Editing a minibinder against a NifU family Fe-S cluster assembly protein

The starting design is a helical minibinder, modelled against a SUF system NifU family Fe-S cluster assembly protein.

Target sequence: MVVDLAADDDLYKAIILEHYSRPPHKGPLPEHTHYDEGINPSCGDEIELFIKVDDDVVQEVNFDGVGCSICLASASMLTKLLRGKTVEEAKEFRQAFKDWITVREPEPSPVDLDELEALGGVRNYPVRIKCALLAWETFEGALRKQSVN

Starting design: RAAMREELRRAYDRGDGEAAQLFPAYAFYLLGDPDLRAPADRLLRRVDDFYRRREPALIRAAGESREAFRRRREEVRRAQDREFVPELLELLA

Folding the sequences together gives this model.
Amino acid sequence: MVVDLAADDDLYKAIILEHYSRPPHKGPLPEHTHYDEGINPSCGDEIELFIKVDDDVVQEVNFDGVGCSICLASASMLTKLLRGKTVEEAKEFRQAFKDWITVREPEPSPVDLDELEALGGVRNYPVRIKCALLAWETFEGALRKQSVN
Amino acid sequence: RAAMREELRRAYDRGDGEAAQLFPAYAFYLLGDPDLRAPADRLLRRVDDFYRRREPALIRAAGESREAFRRRREEVRRAQDREFVPELLELLA
Repeated sequence: MVVDLAADDDLYKAIILEHYSRPPHKGPLPEHTHYDEGINPSCGDEIELFIKVDDDVVQEVNFDGVGCSICLASASMLTKLLRGKTVEEAKEFRQAFKDWITVREPEPSPVDLDELEALGGVRNYPVRIKCALLAWETFEGALRKQSVN
Repeated sequence: RAAMREELRRAYDRGDGEAAQLFPAYAFYLLGDPDLRAPADRLLRRVDDFYRRREPALIRAAGESREAFRRRREEVRRAQDREFVPELLELLA
């Protein structure tokens, strides 16, 4: 489903607060196949990702950690949006979000960013871009490492 | 808005760092209000500048324990709270 940025600004504000307040996939995942942690010194963000990859599909992903509301909301959105994607689709999705959030006047993303579009305002505040991307860079880092079972 | 202000006030009074966690989401919320957009934007840019000027000192030093680094980072966070949270509370009023 494509989220229309012009449809409801109040809905986008609520999406960030909902993910911060009630993240659906927070907590350790005992059967993870990949793991990494990420630290953003500028905001004090420290997150962990627990990823279960099976047959080249991201079957489950959970996060845990502490940090600012932007970082935690972005991590929560990651756990919802990457579930069910192949590893290659997840890598493409991450790159599309990174490209989209790091430029001032982005062209439309080649992939549907879904709820992540609610984070678009952070592009105007470079320190907050780091907050929004931390979980996504941690995801890439986890997939490059071979995690201990 | 009134609920946000109350929650932020309580977090600020506790002094445990939760105010800094809430701050960006609440400030971004105000960017959607035409009357508060400009002051919220100025506030967020001042916070961005605050951290940007301190970015080199926010890198863990060689030999510094993870816990010592966190304590040093907490001092910076408390300085941010004292400088910026009262202004956000007034904007949420």

The binder's helix 2 lies along target G67 through I70 and reaches target K13, L17 and Y20. Helix 3 runs past target Y125, V127 and K130, while helix 4 meets target P41 and E46. All structures and binding outcomes here are predicted by computer, not measured. Each mutant is made from the running best, initially this design, and compared with it.

1. Problem: Binder L22 packs against target Y20, and binder R45 against target Y125. How does L22F/R45D fare? Solution: It is strongly disfavored by the calculation, and no reliable pose emerges. Phenylalanine may crowd the target, or the short aspartate may fail to cover the tyrosine ring.

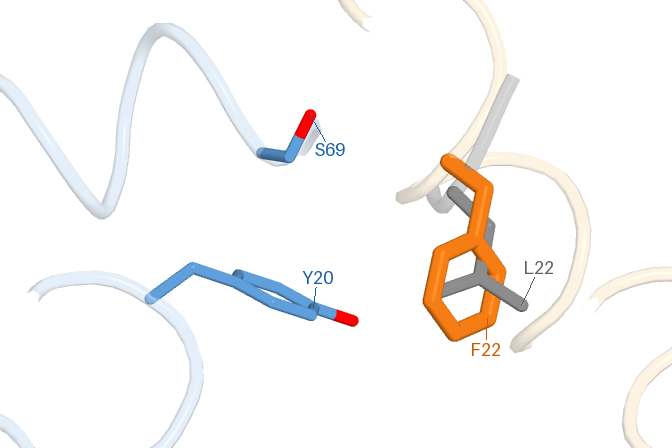
L22F near target Y20 and S69, with the old side chain gray, the new one orange and target residues blue. In every panel, a dashed line is a polar contact in that particular model; the description keeps to bonds found in a majority of the models.

2. Problem: Binder L31 rests on target Y125, and binder R70 forms a salt bridge with target E46. What comes of L31V/R70Q? Solution: The calculation disfavors it. Both new residues only graze their partners. Valine has less reach and glutamine has no charge, and a new salt bridge from binder D48 to target R128 apparently does not compensate.

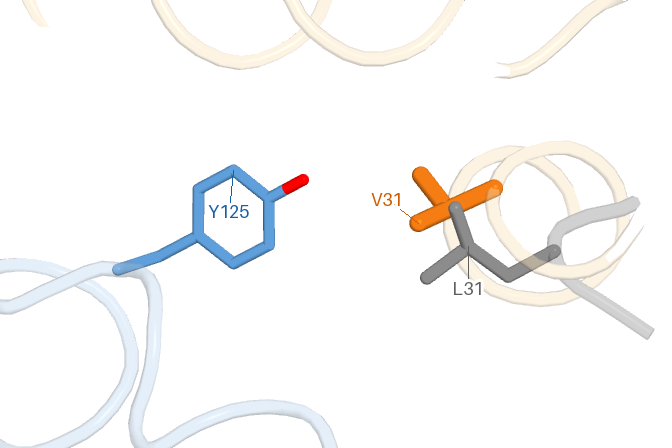
L31V beside target Y125.

3. Problem: Binder L31 leans on target Y125, while binder R66 skims target E37 and I39. What does L31G/R66L do? Solution: It is heavily disfavored, with no dependable placement on the target. Glycine removes the packing side chain and tends to loosen helices, although the leucine may share the blame.

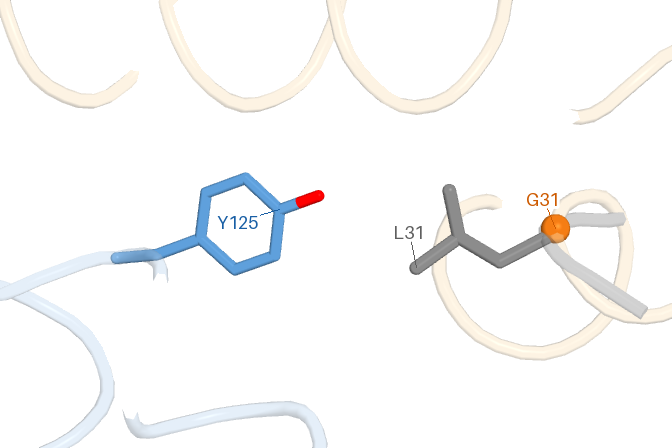
L31G, laid onto the earlier design's pose, with target Y125.

4. Problem: Binder A25 makes a backbone hydrogen bond to target S69, and binder R73 hydrogen-bonds to the backbone of target P41. Is A25S/R73W favored? Solution: It is disfavored, and its pose is uncertain. Serine adds polarity and tryptophan replaces a flexible donor with a rigid ring, but no contacts are available to tell which matters.

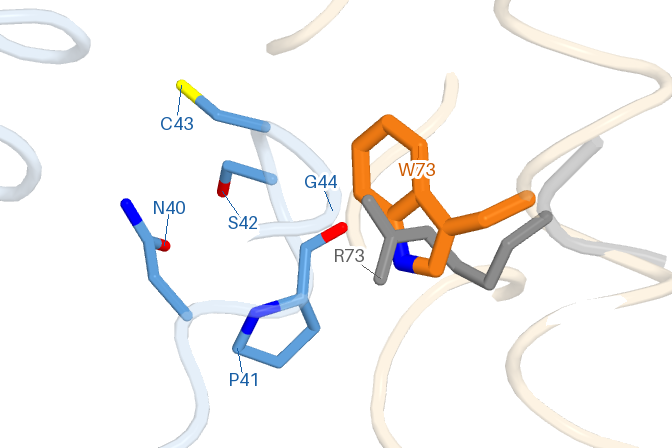
R73W, laid onto the earlier design's pose, near target N40 through G44.

5. Problem: Binder R1 has no lasting target contact. Binder Q21 packs against target G67 and C68 and hydrogen-bonds through its backbone to target S69. How does R1M/Q21F compare? Solution: The calculation favors it, making it the running best. F21 keeps those contacts, M1 stays free, and binder R73 gains packing on target G44. A ring may suit this surface, but the contacts leave the gain largely unexplained.

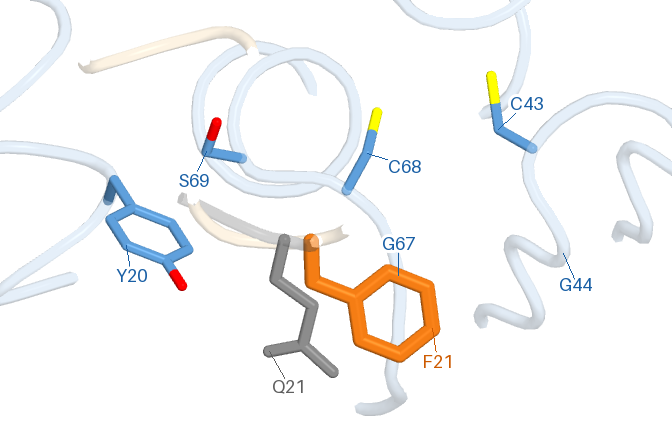
Q21F with target Y20, G67, C68 and S69.

6. Problem: Binder E7 makes no steady contact, and binder R77 just brushes target C43 and G44. What happens with E7W/R77W? Solution: This mutant is favored and carried forward. W7 packs against target L17, Y20 and S21. W77 covers target G44 and V66 and hydrogen-bonds to the backbone of target C43. The large rings probably bury unused surface, outweighing the contacts helix 3 loses with target V127 and K130.

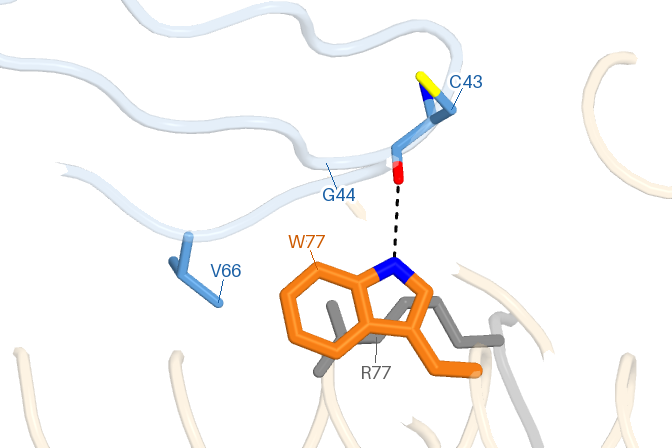
R77W with target C43, G44 and V66.

7. Problem: Binder A25 now packs against target L17 as well as bonding to target S69, and binder V47 grazes target R128. What follows from A25Q/V47R? Solution: The calculation strongly disfavors it and finds no convincing pose. Glutamine may not fit where alanine sat, and the new arginine could repel target R128.

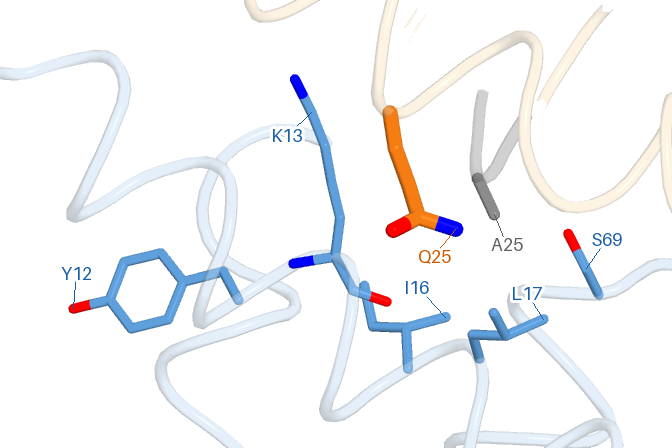
A25Q among target K13, I16, L17 and S69.

8. Problem: Binder F28 contacts target I70, G121, V122, Y125 and R128. Binder R66 now forms salt bridges with target E37 and E46. Where does F28L/R66K land? Solution: Favored by the calculation, it becomes the running best. L28 retains only target I70, G121 and V122, and K66 has no steady partner. Leucine may fit the hydrophobic patch more comfortably, but the shrinking contacts do not explain the gain.

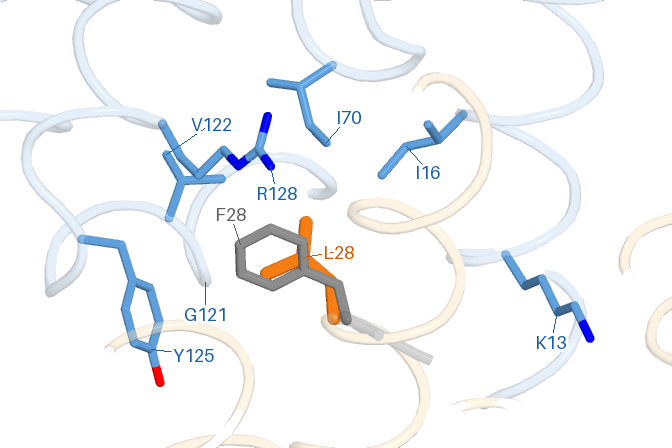
F28L with target I70, G121, V122, Y125 and R128.

9. Problem: Binder A25 touches target L17 and S69, while binder Y29 currently has no steady partner. How does A25G/Y29Q do? Solution: It is sharply disfavored. G25 keeps the backbone bond but loses target L17, and Q29 packs against target K13. Alanine's methyl group may matter both for packing and for holding the helix together.

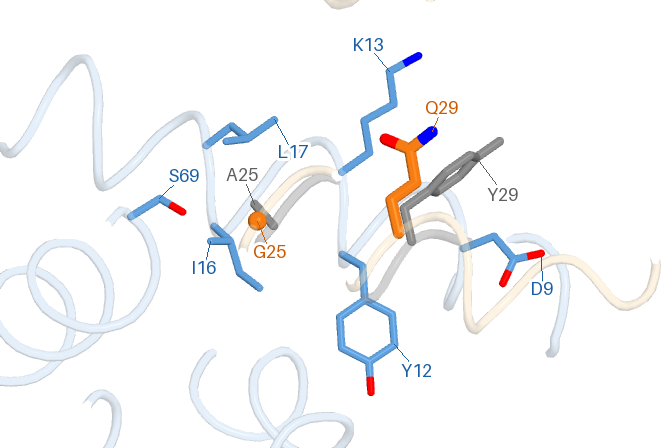
A25G and Y29Q near target K13, I16, L17 and S69.

10. Problem: Binder P24 nestles against target C68, I70 and R128. Binder D48 packs on target Y125 and V127 and hydrogen-bonds to the latter's backbone. What is the effect of P24W/D48I? Solution: The mutant is strongly disfavored and cannot be placed with confidence. Tryptophan is probably too large for proline's niche, and isoleucine's side chain cannot hydrogen-bond.

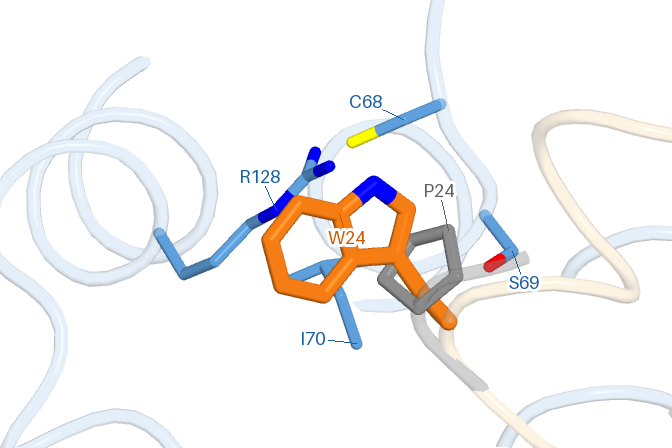
P24W, laid onto the earlier design's pose, with target C68, S69, I70 and R128.

11. Problem: Binder R45 packs against target Y125 but lies near the like-charged target R104. Binder Y51 covers target S42, C43 and V127. Is R45E/Y51V favored? Solution: The calculation disfavors it by a wide margin. E45 has no steady contact, V51 merely brushes target S42, and binder D41 loses its hydrogen bond to target Y125. Lost packing seems to outweigh any relief of charge repulsion.

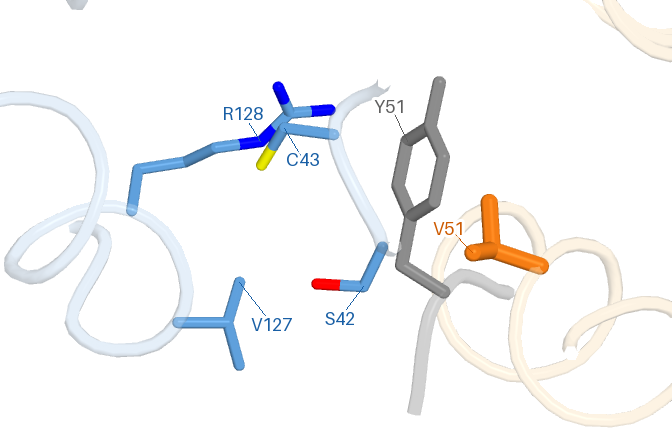
Y51V with target S42, C43, V127 and R128.

12. Problem: Binder P24 sits against target C68, I70 and R128, and binder L31 against target Y125. What does P24I/L31I bring? Solution: It is disfavored. I24 loses target C68, and I31 hardly reaches target Y125. Both remain hydrophobic, so shape is the likely issue: isoleucine branches next to the backbone, as did the valine tried at 31.

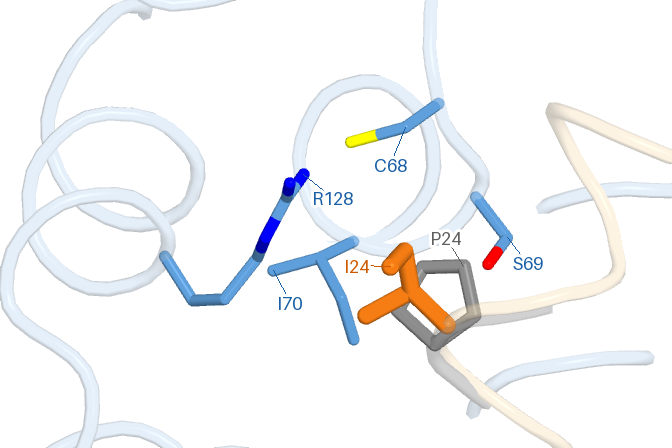
P24I with target C68, S69, I70 and R128.

13. Problem: Binder A25 meets target L17 and S69, and binder R70 pairs with target E46. How does A25F/R70P turn out? Solution: The calculation heavily disfavors it. F25 packs against target K13, I16 and L17, but P70 has no steady contact, and binder W7, Y26 and D41 each lose an interaction. The ring may displace its neighbors, while proline may distort helix 4.

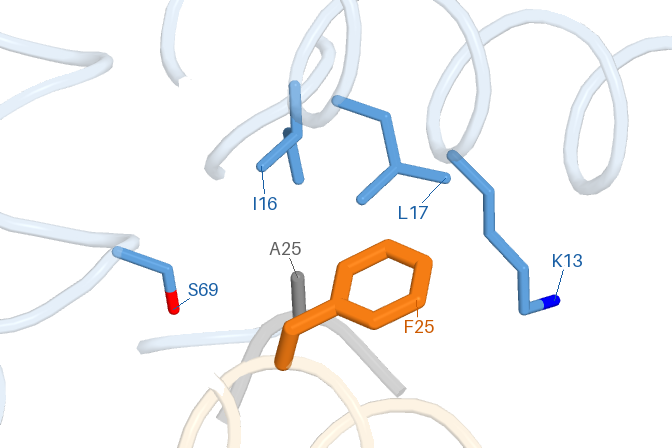
A25F with target K13, I16, L17 and S69.

14. Problem: Binder D41 packs against and hydrogen-bonds to target Y125, while binder V47 skims target R128. What comes of D41F/V47Y? Solution: It is strongly disfavored. Y47 packs against target R128, but F41 loses hold of target Y125, as do binder L31 and R45. The new contact seems a poor trade for the cluster around that tyrosine.

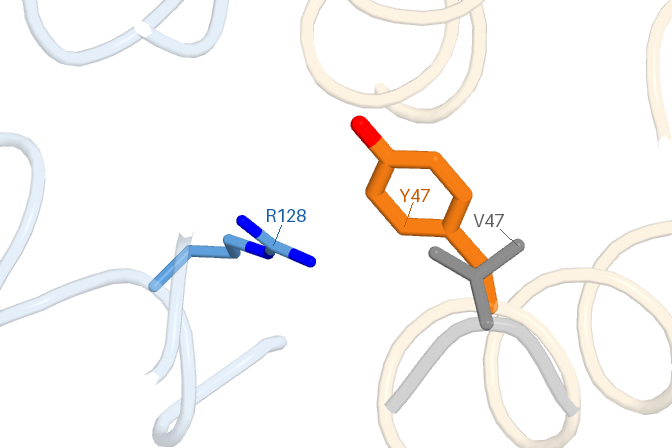
V47Y with target R128, the old binder laid onto the new pose.

15. Problem: Binder M1 grazes target D10, and binder E55 packs against target S42. How does M1R/E55L compare? Solution: The calculation disfavors it. R1 has no steady contact, and L55 shifts to target P41, which binder I59 no longer packs against. Leucine may be a poor match near the polar target S42 and K130, though undoing the earlier edit at position 1 could also contribute.

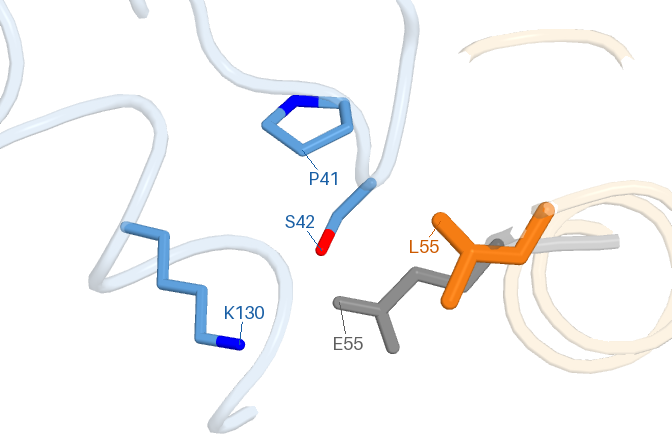
E55L with target P41, S42 and K130.

16. Problem: Binder P24 contacts target C68, I70 and R128, and its neighbor A25 contacts target L17 and S69. What happens with P24L/A25E? Solution: This pair is strongly disfavored, leaving no trustworthy pose. Enlarging both residues may prevent the close approach that backbone bonding needs, and glutamate brings charge to a hydrophobic spot.

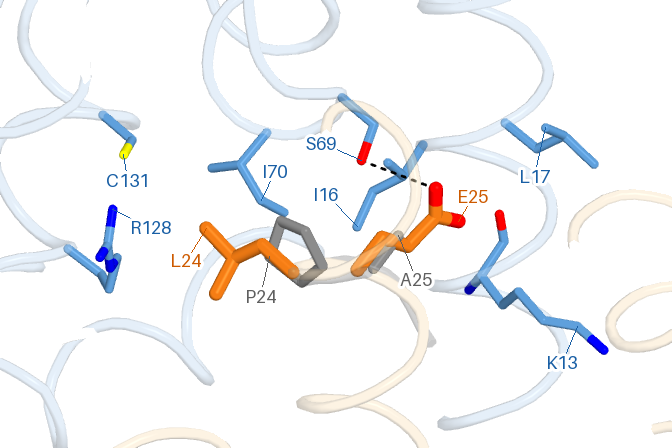
A25E and P24L near target L17, S69, I70 and R128.

17. Problem: Binder P24 packs against target C68, I70 and R128, and binder R45 lies on target Y125, near target R104. Is P24D/R45Q favored? Solution: It is heavily disfavored. D24 gains a salt bridge with target R128 but loses target C68, while Q45 still packs on target Y125. An ion pair may not repay the cost of burying aspartate and giving up proline's compact shape.

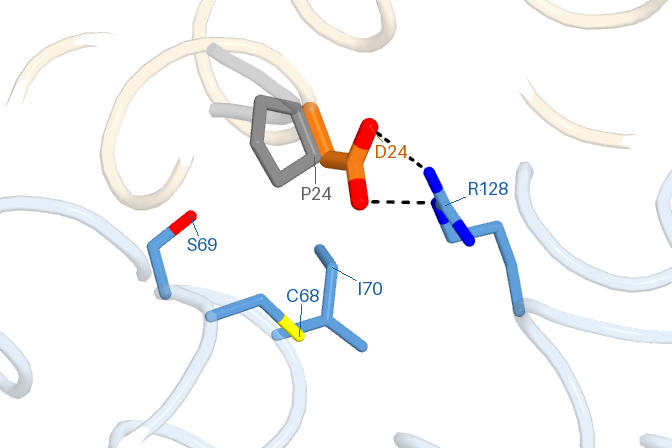
P24D with target C68, S69, I70 and R128.

18. Problem: Binder F21 packs against target Y20, V66, G67 and C68 and bonds through its backbone to target S69. Binder G63 has no steady contact. What does F21R/G63A do? Solution: The calculation favors it, and it becomes the running best. R21 keeps target G67, C68 and S69 but gives up the other packing, and A63 stays free. Binder L22 gains a backbone bond to target S69, and binder K66 a salt bridge with target E37. Alanine may steady helix 3, though neither edit is tested alone.

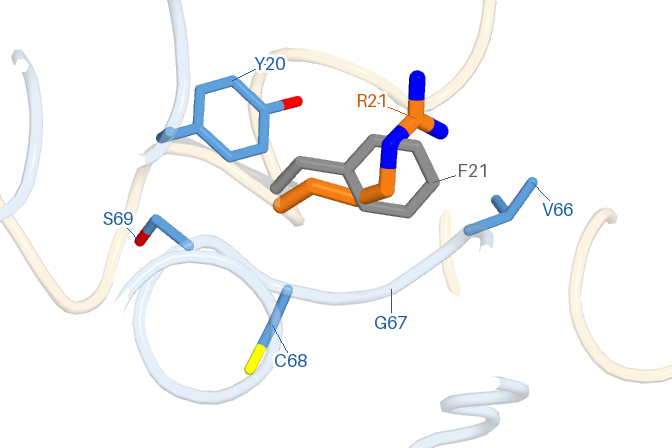
F21R with target Y20, V66, G67, C68 and S69.

The overall best carries R1M/E7W/Q21R/F28L/G63A/R66K/R77W. The calculation favors it strongly over the start and models its interface with confidence.

Final design: MAAMREWLRRAYDRGDGEAARLFPAYALYLLGDPDLRAPADRLLRRVDDFYRRREPALIRAAAESKEAFRRRREEVWRAQDREFVPELLELLA

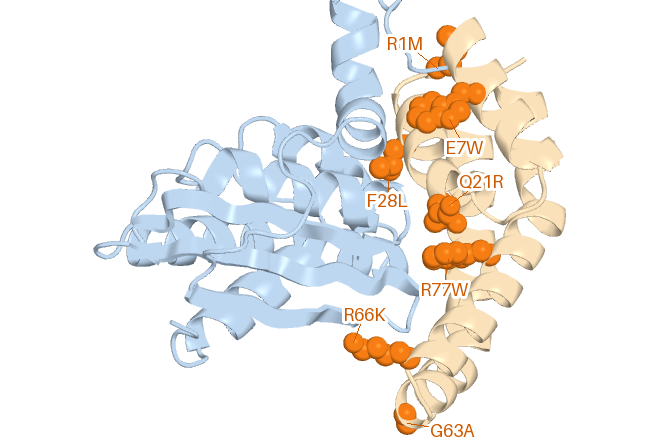
The final complex, with the target pale blue, the binder pale orange and side chains that differ from the start as orange spheres.

What does this target want? Because the edits come in pairs, preferences at single positions are inferences. The predictions favor a close fit of helix 2 against target G67 through I70, with backbone bonds to target S69. Binder position 21 accommodates glutamine, phenylalanine or arginine, but every mutant replacing the compact P24 or A25 is disfavored. Leucine at binder 28 suits the patch at target G121 and V122.

Around target Y125 and V127, the predictions favor keeping binder L31, L44 and the long R45 for packing, D41 and D48 for hydrogen bonds, and the ring of Y51. Toward the edges, they favor tryptophans at binder 7 and 77, covering target L17 and target G44 and V66, respectively. Complementary charges complete the modelled interface: binder E55 with target K130, binder K66 with target E37, and binder R70 and R73 with target E46.

The predictions argue against bulk or charge at binder 24 and 25, shorter or differently branched side chains at 31, acids at 45, new glycines or prolines within helices, and any added contact that comes at the expense of the cluster around target Y125.